The target is a GIY-YIG domain-containing protein from Euryarchaeota.

Target sequence: MRGIYTLILGLEHVIRIRVGSIGEILFPEGYYAYTGSARGPGGFKRISRHVAVMNGDNSTRRWHIDYLLPHATLRDVITTATDMDLECEAAKRIGAYCISVPRFGCTDCRCPSHLHYSSSYTEMLSACRKAHRDLLRDL

Starting nanobody, numbered sequentially along the chain: EVQLVESGGGLVQPGGSLTLSCAASGFTFSIRLMAWYRQAPGKKRELVAFITSSGSTYYMDSVKGRFTISRDNAKNSVYLQMNSLRAEDTAVYYCAAQGGNGGPGSWGQGTLVTVSS

Co-folded model of the target and the binder:
């Protein structure tokens, strides 16, 4: 199965993290939506990789998200099954409601960010669900 | 104190079915991601499935379509329905609850599933 996913992560305490070439980022306590694509041969196996990084079972730091995951809890996962390249579109839609973490996850796209913040879980969940629900309807 | 108690393991023939249960206590169950892991002899423990607080699910590829994870927040319980069992599903199955800071939170004692003719 291929598609677009959004992880809703929780941070229970403010933390300062050096995120690869972006540099140091201050992450306030609250909720973060990370949007990625699972369009490769493994499909949604990428979500399993993210969980392994969170749990310390994978120490690789390849993507920006790999630096944040060890400090976060996974609160929810929202997926849209599609072969279309809609990762940036989903991220942009979430960014309409939640604060962008600038340039996070944007090494090969033009959108402002793939990581978004809200202090409200309900706001974050609603924004992510709406973005994914509307993703195929607006095509 | 956090407790996770698995049950439902046993010996089953290939193609058979089992339902694993995990009773949880000592934490706010309804807001936690719950998971099943398994460990076969001589292998690393691997994630089988998880279910989020909102009910979204994930399955490893080798069990997708055969296994179903579910939760009952009123009973503080998580389940794994295992159908079309194969010899490679033989393992100790562990219930797990995600911890507060991304690390592994809590683990059950495990329940053994043996698939053999």

All structures and outcomes here come from computational predictions of the interface, not from measurements.

## Step 1: Thr52

What is the expected affinity change on mutating the binder's threonine 52 to arginine? A large decrease, so the starting design remains the incumbent, the best so far. In CDR2, Thr52 rests against target Asp76, whereas the arginine variant cannot be placed reliably. The long side chain may not fit.

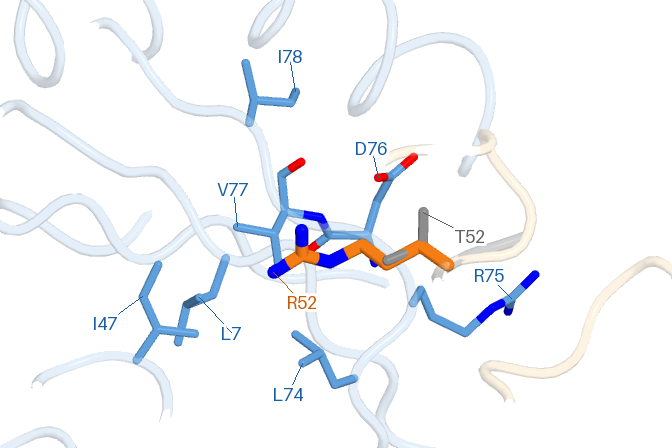
Threonine 52 (gray) to arginine (orange), overlaid on the earlier pose, with target Leu74 to Val77 in blue. These views use one predicted model apiece and draw its polar contacts as dashes; a bond that most other predictions lack is treated as absent in the text.

## Step 2: Ser56

Verdict on serine 56 to asparagine? Predicted to be neutral, so serine stays. This CDR2 serine hydrogen-bonds to target Asp76 and the Val77 backbone. Asparagine keeps only the first bond, a loss that new packing elsewhere on target Phe44 may offset.

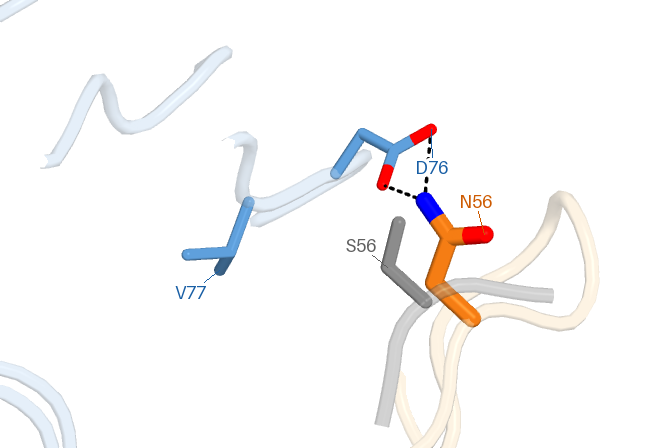
Serine 56 to asparagine, beside target Asp76 and Val77.

## Step 3: Phe50

How does predicted binding shift, if at all, with phenylalanine 50 to tryptophan? It hardly shifts, and the incumbent stands. Either ring reaches from CDR2 to target Ile47, Val51 and Val77, although tryptophan misses Leu74. This hydrophobic patch seems to accept both aromatics.

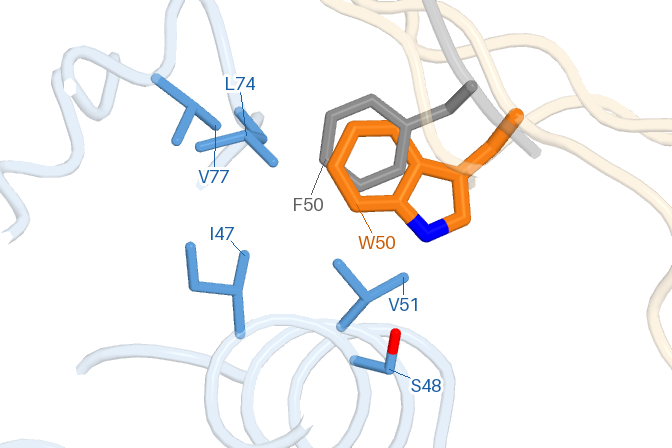
Phenylalanine 50 to tryptophan, with target Ile47, Val51, Leu74 and Val77.

## Step 4: Tyr58

Is the binder worse after tyrosine 58 to leucine? No, it is predicted to bind far better and becomes the incumbent. In CDR2, tyrosine lies against target Phe44, Ile47 and Ser48, and leucine keeps the two hydrophobic partners.

Binder Leu47 and Met60 now also reach Phe44, suggesting that the smaller side chain lets the framework settle closer. Target Asn55 trades a hydrogen bond with binder Tyr37 for one with the Gly99 backbone.

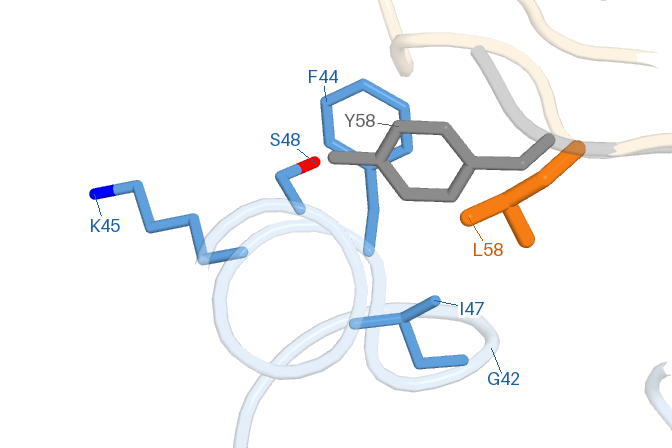
Tyrosine 58 to leucine, near target Phe44, Ile47 and Ser48.

## Step 5: Gly102

Should glycine 102 to phenylalanine be considered a downgrade? Yes, a large predicted downgrade, so glycine stays. Its backbone hydrogen bond to target Pro70 gives way to phenylalanine packing against Asn55, and binder Gly105 loses its own backbone bond to Asn55. CDR3 may need glycine's flexibility here to align both bonds.

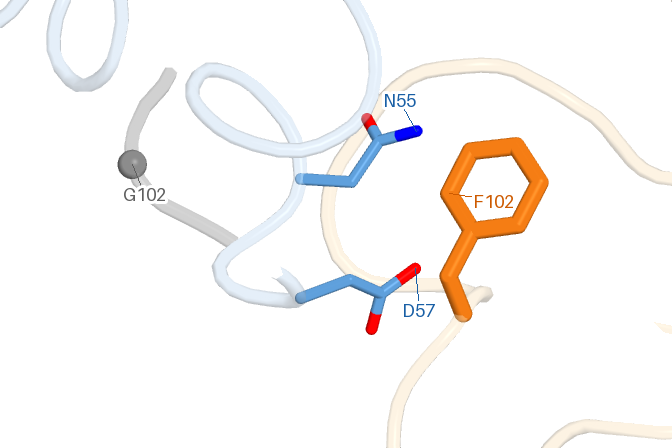
Glycine 102 to phenylalanine, with the old binder overlaid on the new pose, near target Asn55 and Asp57.

## Step 6: Tyr59

What affinity change is expected from tyrosine 59 to phenylalanine? An increase, and the mutation is carried forward. Both CDR2 rings only graze target Phe44, so direct contacts do not explain the gain. Removing the hydroxyl may act indirectly: binder Arg32, Leu33 and Ser54 gain contacts with target Thr73, Val51 and Arg75, respectively.

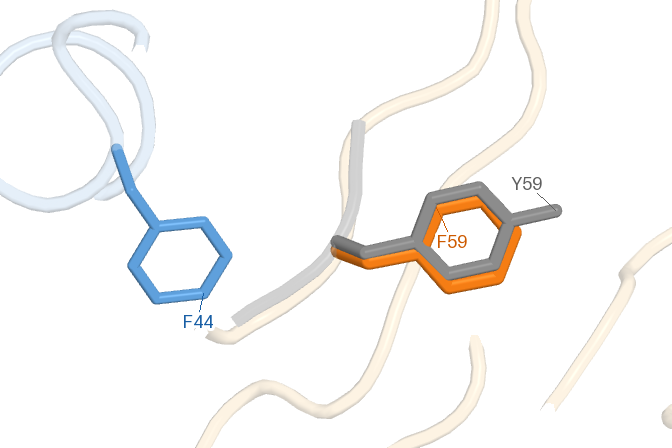
Tyrosine 59 to phenylalanine, beside target Phe44.

## Step 7: Thr52

Verdict on threonine 52 to histidine? Highly detrimental in the prediction, so threonine stays. In the incumbent it nestles against target Leu74, Arg75 and Asp76 and hydrogen-bonds to the Arg75 backbone. Histidine yields no dependable pose, perhaps because a ring cannot sit so close to this strand.

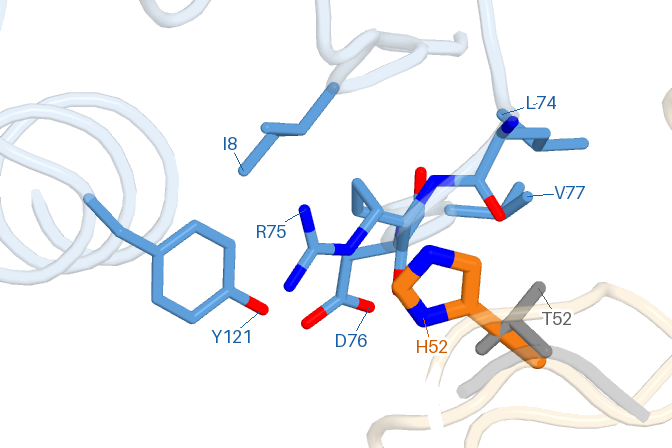
Threonine 52 to histidine, overlaid on the earlier pose, with target Leu74 to Val77.

## Step 8: Asn101

How does modelled binding shift with asparagine 101 to histidine? Sharply downward, and the mutation is dropped. This CDR3 asparagine hydrogen-bonds to target Glu12 and touches His13. Histidine keeps the bond but leans on Glu12 instead, while binder Arg32 loses its salt bridge to that glutamate. The ring may disturb the neighboring CDR1 contacts.

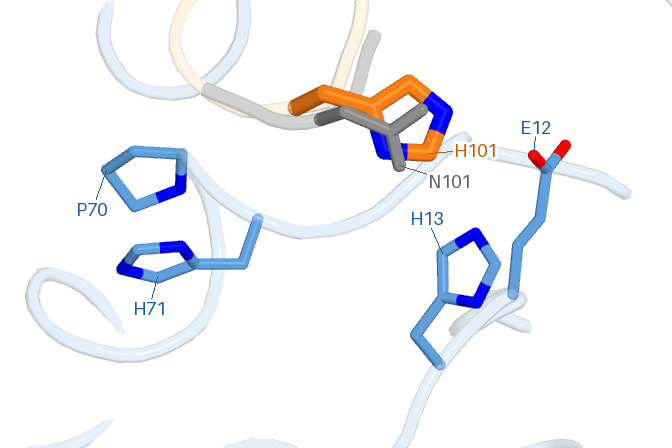
Asparagine 101 to histidine, with target Glu12, His13, Pro70 and His71.

## Step 9: Leu33

Is the binder worse than the incumbent after leucine 33 to tyrosine? Yes, it is predicted to bind far worse, so leucine stays. From CDR1, leucine touches target Val51 and Leu74. Tyrosine keeps both, adds Met54 and hydrogen-bonds to Asn55. These gains do not explain the decline, though the rigid ring may strain the fit.

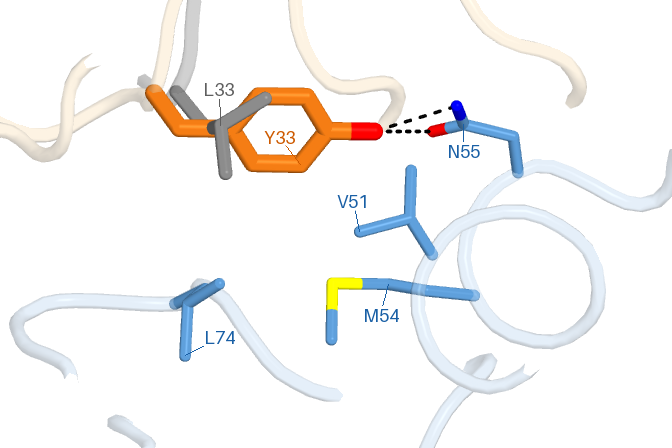
Leucine 33 to tyrosine, among target Val51, Met54, Asn55 and Leu74.

## Step 10: Thr52

Does threonine 52 to tryptophan count as a downgrade? Yes, a steep computed one, and it is discarded. Threonine fits closely against target Leu74 to Asp76, while the tryptophan variant has no trustworthy placement. As with arginine and histidine, excess bulk and the missing hydroxyl are plausible causes.

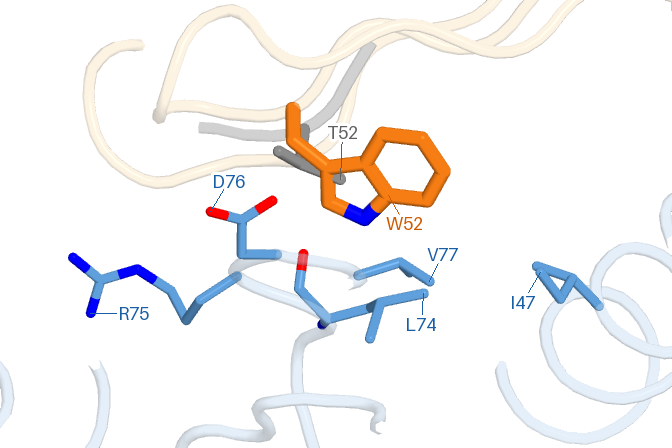
Threonine 52 to tryptophan, with target Ile47 and Leu74 to Val77.

## Step 11: Gly105

What is the expected affinity change for glycine 105 to histidine? None to speak of, so the incumbent holds. A backbone hydrogen bond from CDR3 to target Asn55 is replaced by packing against the same residue. New backbone bonds from binder Gly103 to target Met54 and Pro70 may balance the contacts lost in CDR1.

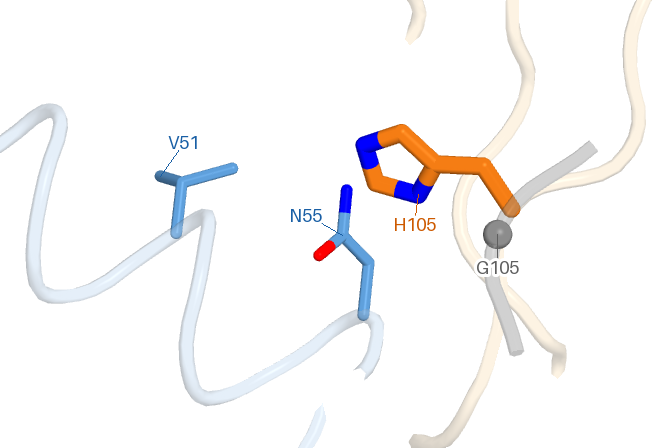
Glycine 105 to histidine, near target Val51 and Asn55.

## Step 12: Ser54

Verdict on serine 54 to leucine? Predicted to be strongly detrimental, and not kept. This CDR2 serine hydrogen-bonds to target Asp76 and the Arg75 backbone. Leucine gives up those bonds and touches target Tyr121, while binder Ser56 loses its bond to target Val77. The added bulk probably pushes the loop off the strand.

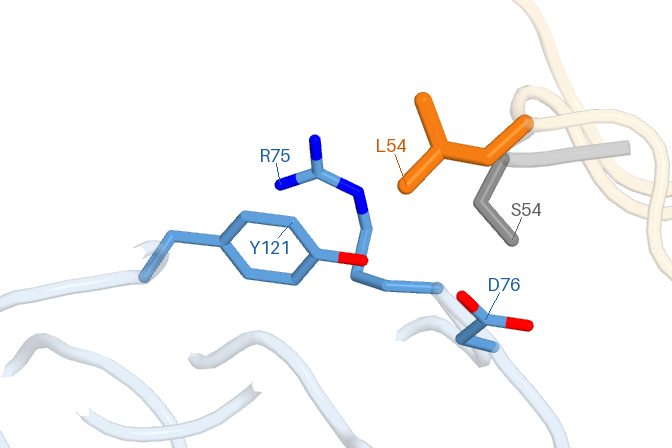
Serine 54 to leucine, with target Arg75, Asp76 and Tyr121.

## Step 13: Phe59

Does predicted binding shift with phenylalanine 59 to arginine? It shifts far downward, so phenylalanine remains. Either residue merely brushes target Phe44, again suggesting an indirect effect. Binder Ile31, Arg32 and Leu33 all lose packing contacts, so the nonpolar ring may help hold the binder in a favorable shape.

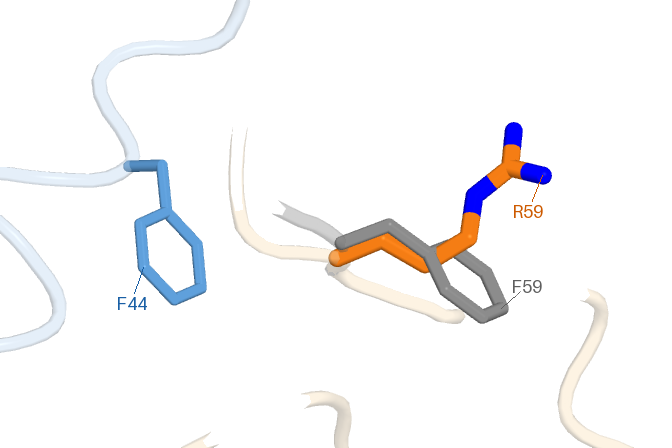
Phenylalanine 59 to arginine, beside target Phe44.

## Step 14: Gln98

Is the binder worse after glutamine 98 to methionine? Yes, it is expected to bind worse, and glutamine stays. This CDR3 glutamine hydrogen-bonds to the target backbone at Ala72 and Leu74 and rests on Thr73. Methionine lies against target Val51 and Asn55 instead. New backbone bonds from binder Asn101 apparently cannot make up for the missing amide and lost CDR1 contacts.

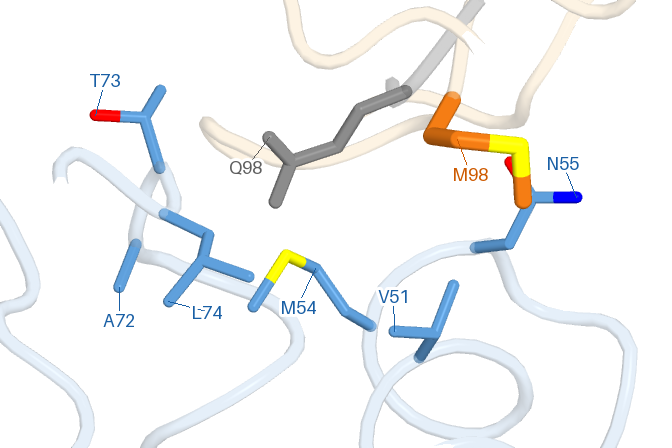
Glutamine 98 to methionine, with target Val51, Asn55 and Ala72 to Leu74.

## Step 15: Leu33

Is leucine 33 to phenylalanine a downgrade from the incumbent? Yes, a predicted downgrade, so it is set aside. The ring adds target Met54 to leucine's partners, Val51 and Leu74, but binder Ile31, Phe50 and Ser54 lose contacts. Together with the tyrosine result, this suggests that aromatics crowd the site.

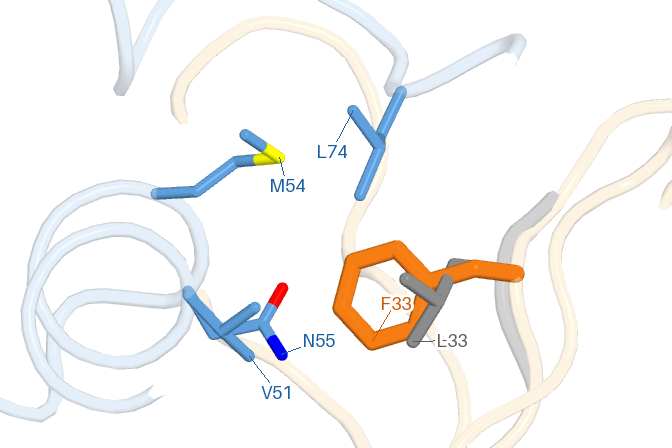
Leucine 33 to phenylalanine, among target Val51, Met54, Asn55 and Leu74.

## Step 16: Ser54

What affinity change is expected from serine 54 to glycine? An increase, making this variant the incumbent. Glycine gives up serine's side-chain hydrogen bonds but keeps the backbone bond to target Arg75. Binder Ser56 gains packing against target Asp76, as does binder Ile31 against target Glu12. Given the leucine result, close backbone approach seems to matter more here than the hydroxyl.

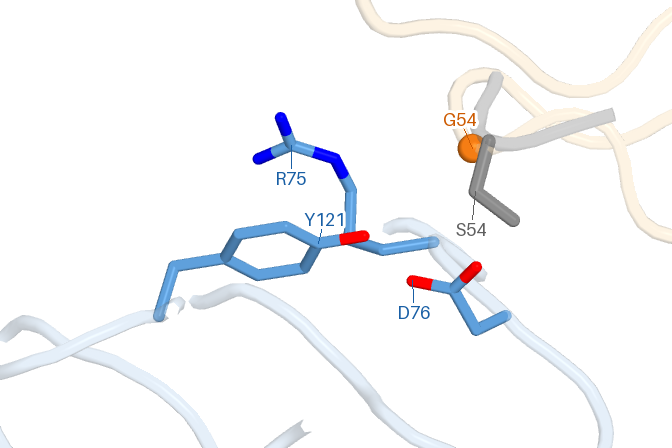
Serine 54 to glycine, with target Arg75, Asp76 and Tyr121.

## What the predictions favor

The best design combines tyrosine 58 to leucine, tyrosine 59 to phenylalanine and serine 54 to glycine, and is predicted to bind far better than the start.

Final sequence: EVQLVESGGGLVQPGGSLTLSCAASGFTFSIRLMAWYRQAPGKKRELVAFITSGGSTLFMDSVKGRFTISRDNAKNSVYLQMNSLRAEDTAVYYCAAQGGNGGPGSWGQGTLVTVSS

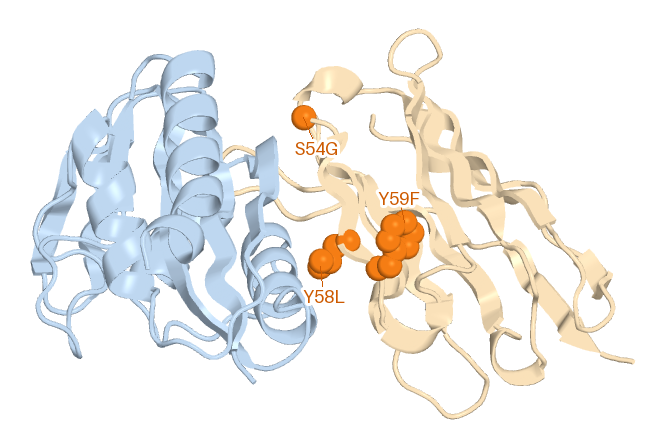
The final complex, with the target pale blue, the binder pale orange and side chains that differ from the start as orange spheres.

Along the target strand from Thr73 to Val77, the predictions favor hydrogen bonds to the backbone, supplied by the binder's compact Thr52, Gly54 and Ser56 and by the amide of Gln98. Over target Phe44, Ile47 and Val51, they favor hydrophobic side chains of suitable size: leucine at binder positions 33 and 58, and phenylalanine or tryptophan at 50. Phenylalanine is preferred at 59 despite scarcely meeting the target, and in CDR3, Asn101 and Gly102 suit the target's loops.

They disfavor bulky residues at binder positions 52, 54 and 102, aromatics at 33, arginine at 59, methionine at 98 and histidine at 101. A larger side chain can add contacts of its own and still lower predicted affinity, so each mutation should also be judged by what happens to its neighbors.